The target is a metalloregulator ArsR/SmtB family transcription factor from Actinomycetes.

Target sequence: MDADSRCGRHVESPYVELAVEVFSMLADATRVRIVLALADGELAVNDLAERVGKSPAAVSQHLAKLRLARVVSTRQEGTRVFYRLMNEHARQLVADAIFQAEHQLGGTPAHHHGEASDADRTA

Starting nanobody, numbered sequentially along its chain: QVQLVESGGGLVQAGGSLRLSCAASGSISRAFRVGWYRQAPGKQRELVAAIYLGGSTKYADSVKGRFTLSRDNAKNTVYLQMNSLKPEDTAVYYCNVLIYRDYWGQGTQVTVSS

Backbone model:
Amino acid sequence: MDADSRCGRHVESPYVELAVEVFSMLADATRVRIVLALADGELAVNDLAERVGKSPAAVSQHLAKLRLARVVSTRQEGTRVFYRLMNEHARQLVADAIFQAEHQLGGTPAHHHGEASDADRTA
Amino acid sequence: QVQLVESGGGLVQAGGSLRLSCAASGSISRAFRVGWYRQAPGKQRELVAAIYLGGSTKYADSVKGRFTLSRDNAKNTVYLQMNSLKPEDTAVYYCNVLIYRDYWGQGTQVTVSS
């Protein structure tokens, strides 16, 4: 896909820089957990905060970054704002990253990656 | 919240087979990972087999060719077929589903006698 199909005025923008921006946005544990929490649908900030175990203020800052990077979009209903994943691509990237991080378990002793699953239960 | 109930464990002779089942109380079709872990006394919990979102699978080297992971989306159930069992497979087996967090079953004991 060339640059013209993304935005008519950004024909010279390299796909590499856009991909790096997406990876940079996902290189944060809280933002990965937000993507996980939105897998089944939209959520308001307070519900997201509860699920990821962070304050609503912290989650709002992460959501602002995710929205600017076009990973999430918003829908407003009265005074409430709901967040959803823009599309399935961020969800699949996170799934692939989890798969890659756990690759070591198939060929190495369990002490390398098995403990990470236990740590995730405290969040 | 998703509740996971394992069944199918027990005592079996070396060389035998068992089929573990894990019934989920809700849909697991969009989970990032579903699978089985095991923990033997005095050892760390280890991944046995998993299916990831998108279809990729992973098996521990010690079980490849002997264990088969499968799922039935209509029943929200994950299965682990364990063939050619060895005493080293003795452990508590835990069903695991990753959605926004890891969900775990209570575990089912598998004991393989020689």

All structures and binding outcomes here are computed predictions, so experiments might show something different.

## Round 1: Leu98Phe

Is Leu98Phe harmful or helpful?

Prediction: Harmful, apparently. In the binder's CDR3, Leu98 rests against target Ile98. With phenylalanine, the nanobody has no reliable modelled position on the target, perhaps because the rigid ring does not fit where leucine does.

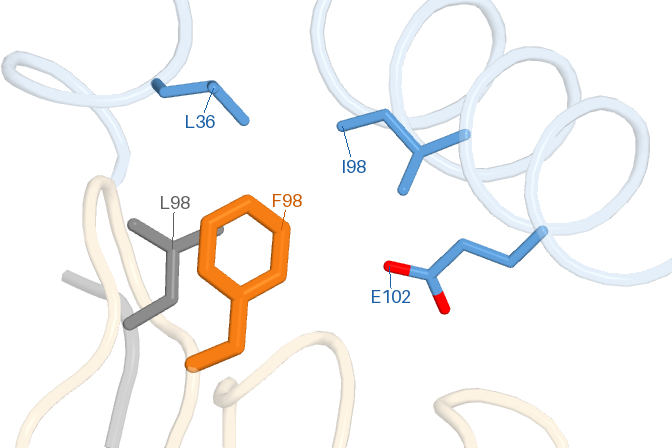
Leu98Phe, with the old side chain in gray, the new one in orange, and target Leu36, Ile98 and Glu102 in blue. Only one of the repeated predictions is pictured each time, with dashes for its possible hydrogen bonds; the text goes by what most predictions agree on, which may be fewer bonds.

## Round 2: Ala31Tyr

If we swap in Ala31Tyr, does the binder hold on any differently?

Prediction: Not really; about the same as before. Ala31 in CDR1 only grazes target Arg91. The binder shifts, but the tyrosine finds no lasting partner, and alanine stays.

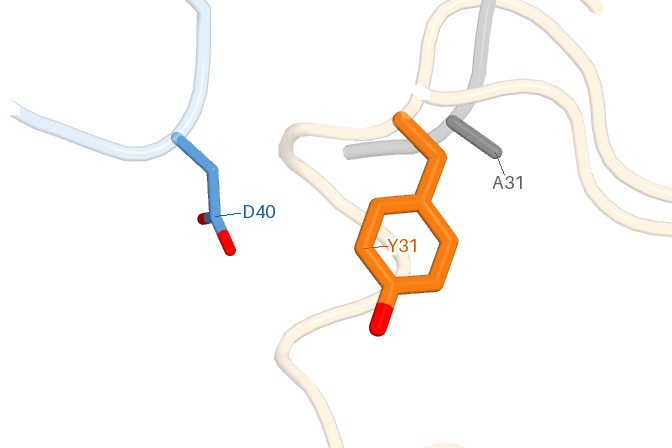
Ala31Tyr, shown with target Asp40.

## Round 3: Arg30Phe

Could Arg30Phe cost the binder some of its grip?

Prediction: Yes, the grip loosens. Arg30 in CDR1 forms salt bridges with target Asp40 and Glu88 and hydrogen-bonds to the backbone of target Ala39. A phenylalanine side chain can do none of this, which may explain why the variant cannot be placed with confidence.

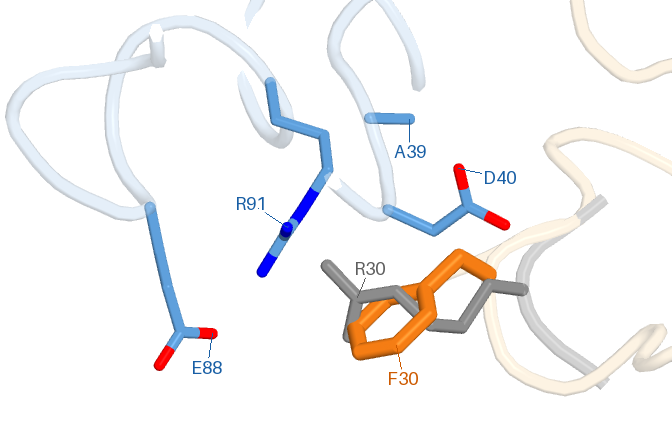
Arg30Phe, shown with target Ala39, Asp40, Glu88 and Arg91.

## Round 4: Tyr52Val

Does Tyr52Val rate as positive, negative or null for affinity?

Prediction: Negative, most likely. Tyr52 in CDR2 lies against target Ile98 and Phe99 and hydrogen-bonds to target Glu102. Valine is hydrophobic too, but lacks both the reach and the hydroxyl, and no convincing complex emerges.

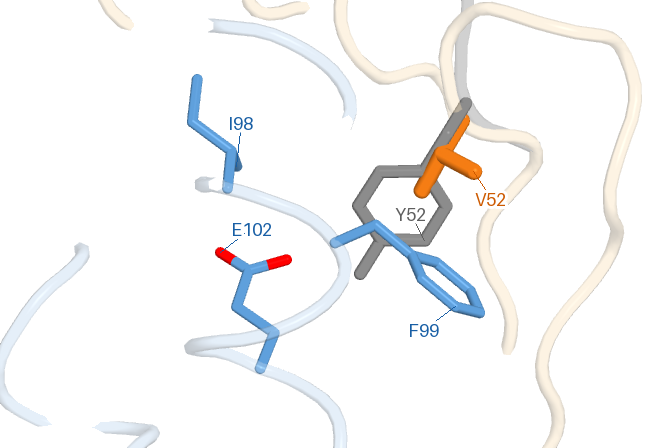
Tyr52Val laid onto the parent's pose, with target Ile98, Phe99 and Glu102.

## Round 5: Thr57Leu + Ile99Arg

Would Thr57Leu + Ile99Arg make the binder better?

Prediction: Probably, yes. Ile99 in CDR3 only skims target Leu36 and Asp40, whereas arginine forms a salt bridge with that aspartate. Binder position 57 hardly meets target Phe99 before or after, and binder Arg30 loses its hydrogen bond to target Ala39. The new charge pair is a plausible cause, though neither substitution is tested alone. Both enter the parent sequence, the design that later substitutions build on.

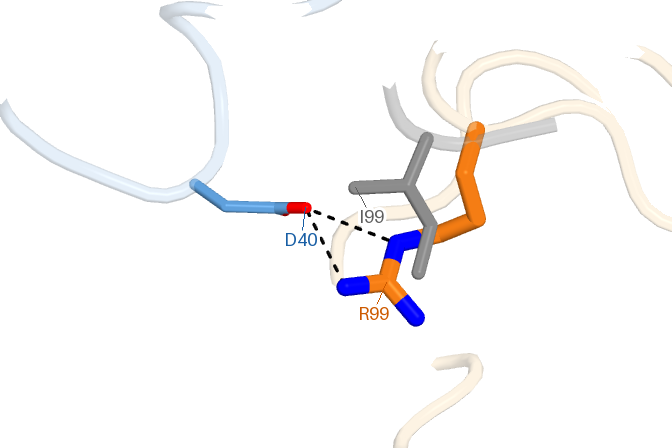
Ile99Arg, shown with target Asp40.

## Round 6: Phe32Thr

Is Phe32Thr harmful or helpful?

Prediction: Helpful, apparently, and by a wide margin. Phe32 in CDR1 contacts target Leu36, Ala39, Arg91, Val94 and Ala95, of which threonine keeps only Leu36 and Ala95. The binder resettles, and its Arg30 regains the hydrogen bond to the backbone of target Ala39. For all its contacts, the bulky ring may have been preventing a better fit. Thr32 joins the parent sequence.

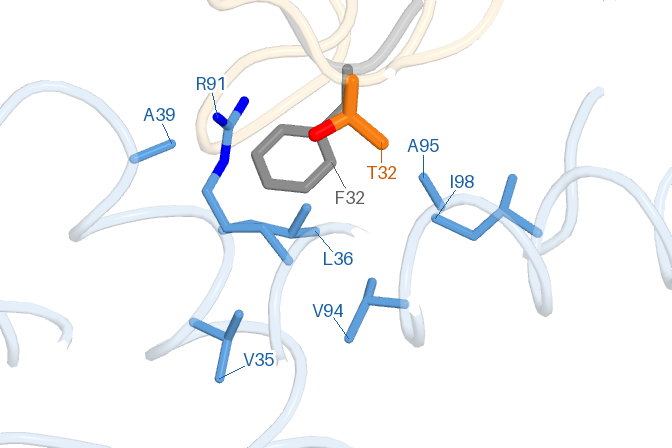
Phe32Thr, shown with target Leu36, Ala39, Arg91, Val94 and Ala95.

## Round 7: Arg30Phe revisited

If we swap Arg30Phe into this parent, does the binder hold on any differently?

Prediction: Yes, it loses much of its hold. Here binder Arg30 pairs with target Glu88 and bonds to the backbone of target Ala39. Phenylalanine again leaves the binding arrangement uncertain. Removing a positive charge near target Arg91 might ease repulsion, but seemingly not enough to offset the lost polar contacts.

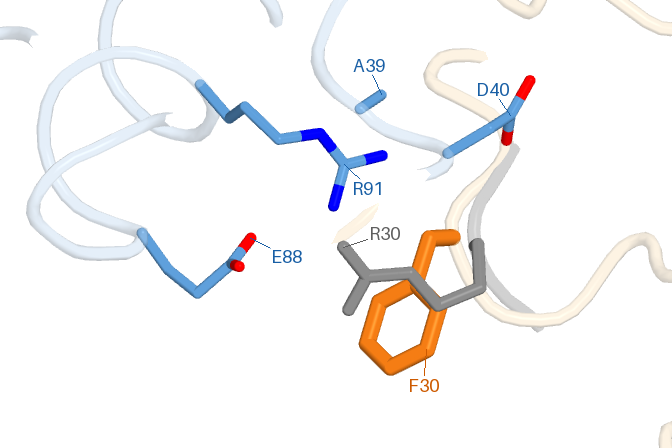
Arg30Phe laid onto the parent's pose, with target Ala39, Asp40, Glu88 and Arg91.

## Round 8: Lys58Asn

Could Lys58Asn cost the binder some of its grip?

Prediction: No, the grip tightens. Lys58 in CDR2 touches target Phe99 and hydrogen-bonds to the target backbone at Phe99 and Glu102. Asparagine gives up those bonds and nestles against target Phe99 and His103 as the binder moves. Binder Tyr37 also loses its hydrogen bond to target Glu102, so the gain may come from a shorter, neutral side chain fitting this helix better. Asn58 is carried forward.

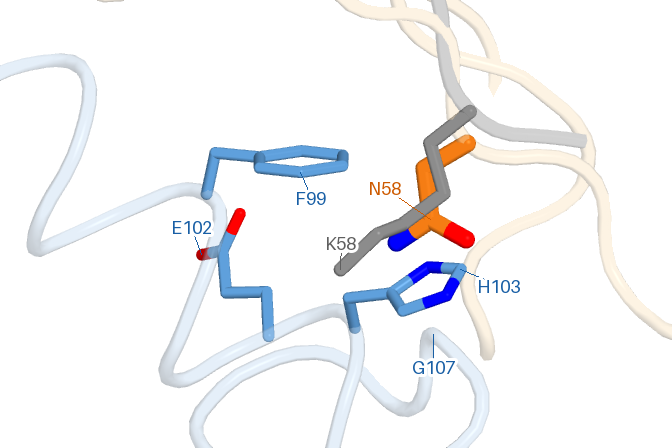
Lys58Asn, shown with target Phe99, Glu102, His103 and Gly107.

## Round 9: Arg30Gly + Asn58Asp

Is Arg30Gly + Asn58Asp positive, negative or null for affinity?

Prediction: Strongly negative, most likely. Binder Gly30 retains a backbone hydrogen bond to target Arg91 but loses arginine's salt bridge, hydrogen bond and packing with target Asp40. Binder Asp58 keeps asparagine's contacts and adds a hydrogen bond to target His103. Losing arginine would fit the earlier results, though the new negative charge may also contribute.

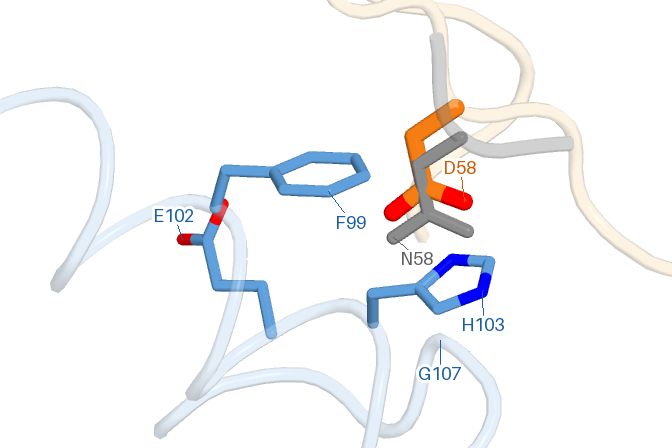
Asn58Asp, shown with target Phe99, Glu102, His103 and Gly107.

## Round 10: Asn58Arg

Would Asn58Arg make the binder better?

Prediction: Probably not; it looks worse. Arginine still meets target Phe99 and His103, and adds hydrogen bonds to His103 and the Phe99 backbone. These contacts do not explain the decline. The binder does move, and, as with lysine, a long positive side chain may suit this spot less well.

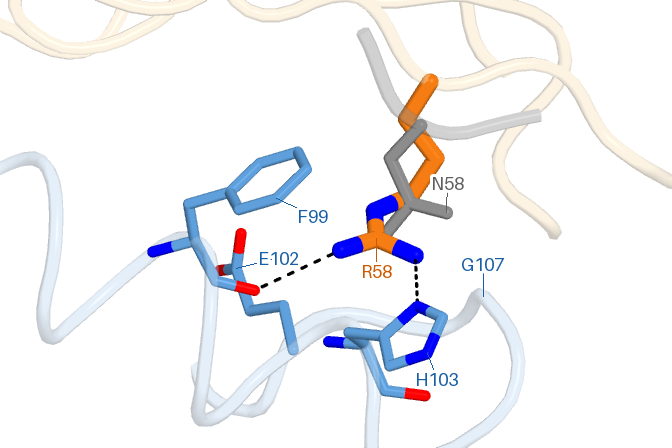
Asn58Arg, shown with target Phe99, Glu102, His103 and Gly107.

## Round 11: Ser56Thr + Asn58Leu

Is Ser56Thr + Asn58Leu harmful or helpful?

Prediction: Harmful, apparently. In CDR2, Thr56 touches target Phe99 as serine does, while Leu58 adds target Glu102 to asparagine's contacts. The binder shifts, and its Tyr37 regains a hydrogen bond to that glutamate. A greasy leucine beside a charged group could be costly, but the two substitutions cannot be separated here.

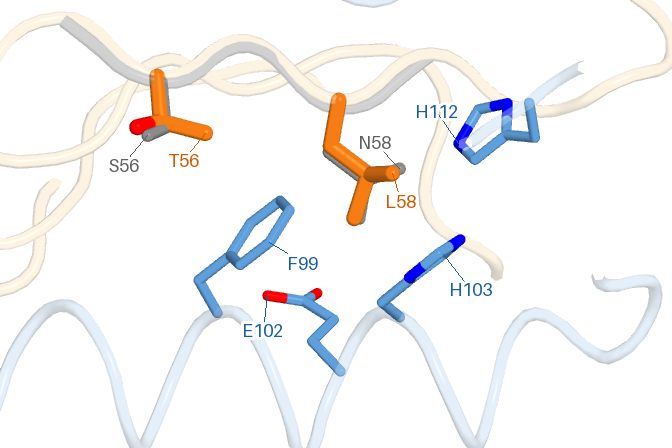
Ser56Thr + Asn58Leu, with the parent laid onto the new pose beside target Phe99, Glu102, His103 and His112.

## Round 12: Tyr52Ile + Ser56Tyr

If we swap in Tyr52Ile + Ser56Tyr, does the binder hold on any differently?

Prediction: Yes, it holds far less well. Both original residues contact target Phe99, and the variant has no dependable docking arrangement. Isoleucine cannot supply the hydrogen bond from binder Tyr52 to target Glu102, although extra bulk at binder position 56 may share the blame.

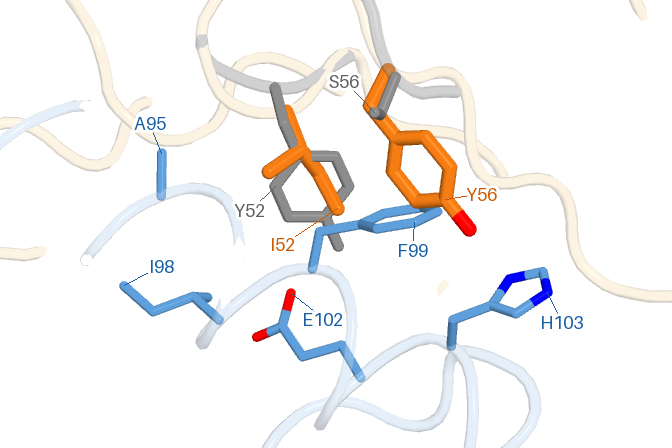
Tyr52Ile + Ser56Tyr laid onto the parent's pose, with target Ile98, Phe99, Glu102 and His103.

## Round 13: Ser56Met

Could Ser56Met cost the binder some of its grip?

Prediction: No, the grip stays about as before. Methionine keeps the contact with target Phe99 and extends to target Asp96. In the shifted complex, binder Asn58 hydrogen-bonds to the backbone of target Glu102. These additions bring no clear benefit, and the parent sequence keeps serine.

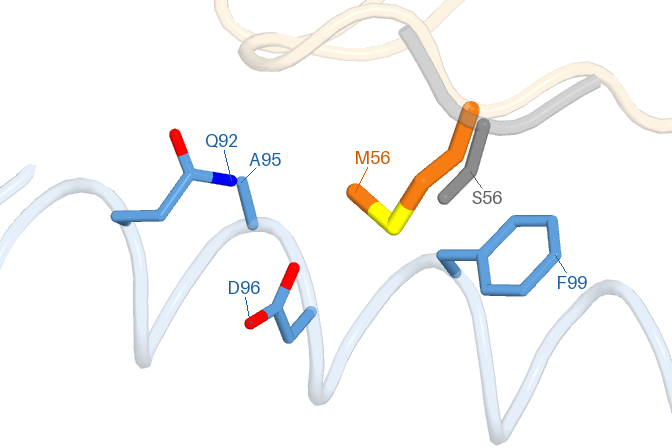
Ser56Met, shown with target Gln92, Ala95, Asp96 and Phe99.

## Round 14: Asn58Leu + Arg99Ile

Does Asn58Leu + Arg99Ile rate as positive, negative or null for affinity?

Prediction: Negative, most likely. Returning binder position 99 to isoleucine trades the salt bridge with target Asp40 for glancing contact. The binder moves, and its Leu58 again presses against target Glu102. This fits a useful role for the salt bridge, but either substitution could be responsible.

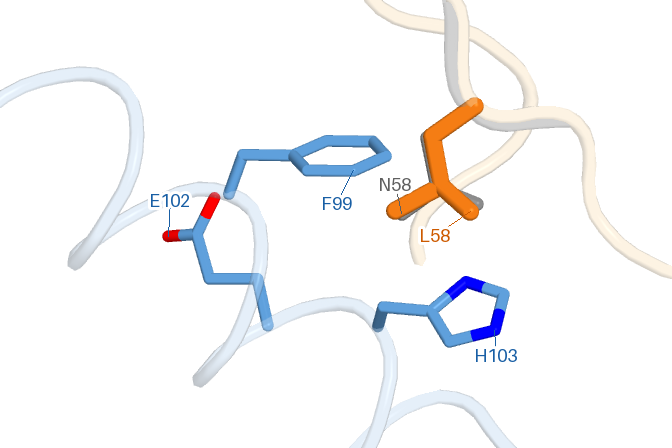
Asn58Leu, with the parent laid onto the new pose beside target Phe99, Glu102 and His103.

## Round 15: Ser56Tyr

Would Ser56Tyr alone make the binder better?

Prediction: Probably not; it looks worse. Tyrosine preserves serine's contact with target Phe99 and also reaches target His113, so the contacts offer no clear explanation. Since flexible methionine is tolerated, the trouble may be the broad, rigid ring.

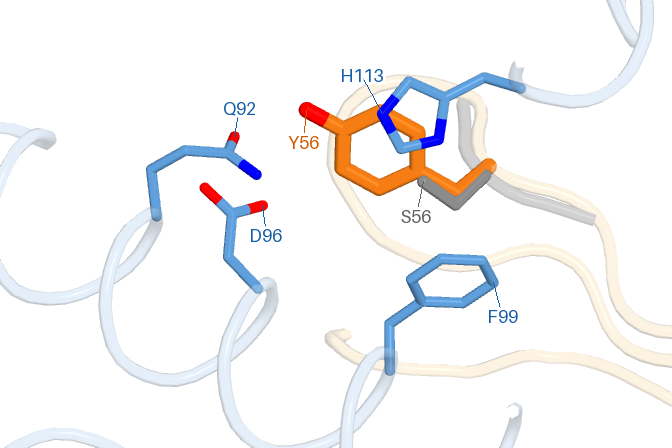
Ser56Tyr, with the parent laid onto the new pose beside target Gln92, Asp96, Phe99 and His113.

## Round 16: Thr32Ile + Gly54Asn

Is Thr32Ile + Gly54Asn harmful or helpful?

Prediction: Harmful, apparently. Binder Ile32 meets target Leu36 and Ala95 just as threonine does. In CDR2, Gly54 only brushes target Gln92, whereas asparagine hydrogen-bonds to target Asp96. As the binder shifts, its Leu98 and Tyr100 gain packing, but its Arg33 loses packing against target Glu102 and its Leu53 loses a backbone hydrogen bond to target Gln92. The trade may be a poor one, and it cannot be pinned on either substitution.

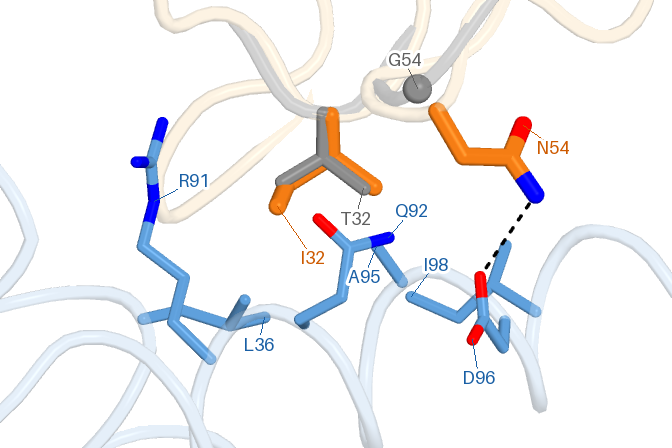
Thr32Ile + Gly54Asn, with the parent laid onto the new pose beside target Leu36, Gln92, Ala95 and Asp96.

## Round 17: Tyr52Asn

If we swap in Tyr52Asn, does the binder hold on any differently?

Prediction: Yes, its hold weakens sharply. Asparagine can form hydrogen bonds, but is probably too short to cover target Ile98 and Phe99 while reaching target Glu102, as tyrosine does. As with valine, no trustworthy bound structure emerges.

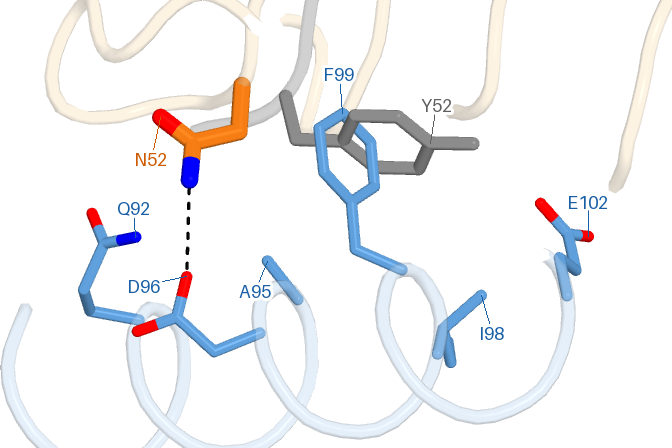
Tyr52Asn, shown with target Ala95, Ile98, Phe99 and Glu102.

## What the predictions favor

The best design is the parent sequence from round 8, carrying Phe32Thr + Thr57Leu + Lys58Asn + Ile99Arg. It is predicted to be far better than the start, with moderate confidence in the modelled interface.

Final sequence: QVQLVESGGGLVQAGGSLRLSCAASGSISRATRVGWYRQAPGKQRELVAAIYLGGSLNYADSVKGRFTLSRDNAKNTVYLQMNSLKPEDTAVYYCNVLRYRDYWGQGTQVTVSS

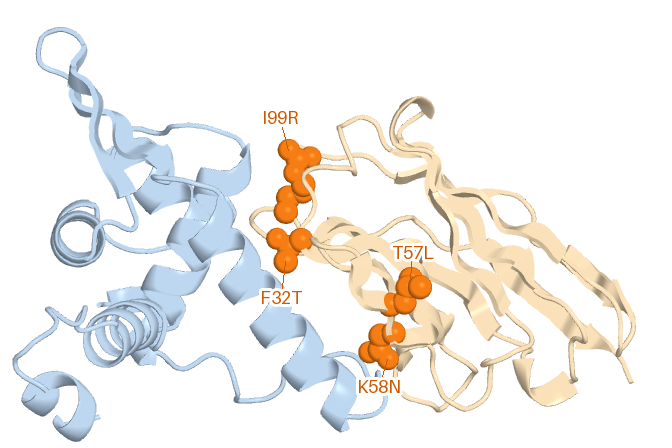
The whole final complex, with the target in pale blue, the binder in pale orange and the side chains that differ from the start as orange spheres.

Along the target helix from Arg91 to His103, the predictions favor a mix of packing and polar contacts. Binder Tyr52 supplies both, with its ring against target Ile98 and Phe99 and its hydroxyl at target Glu102. Binder Arg33 forms a salt bridge with the same glutamate, and binder Leu53 covers target Arg91, Gln92 and Ala95. Beyond the helix, framework residues Tyr37, Arg45 and Leu47 meet the target loop at Gly107 and Pro109.

Around target Asp40, the predictions favor positive charge, provided by binder Arg30 and Arg99, while binder Tyr100 lies against target Ala37 and Arg51. Compact, neutral side chains do best at binder positions 32 and 58, where threonine and asparagine each improve the design on their own. At position 56, serine is enough.

The changes to avoid are replacing binder Arg30 or Tyr52, putting an aromatic ring at binder position 32, 56 or 98, and placing a long positive side chain at 58. Extra contacts alone are a poor guide here, since several variants gain them without any predicted improvement in binding.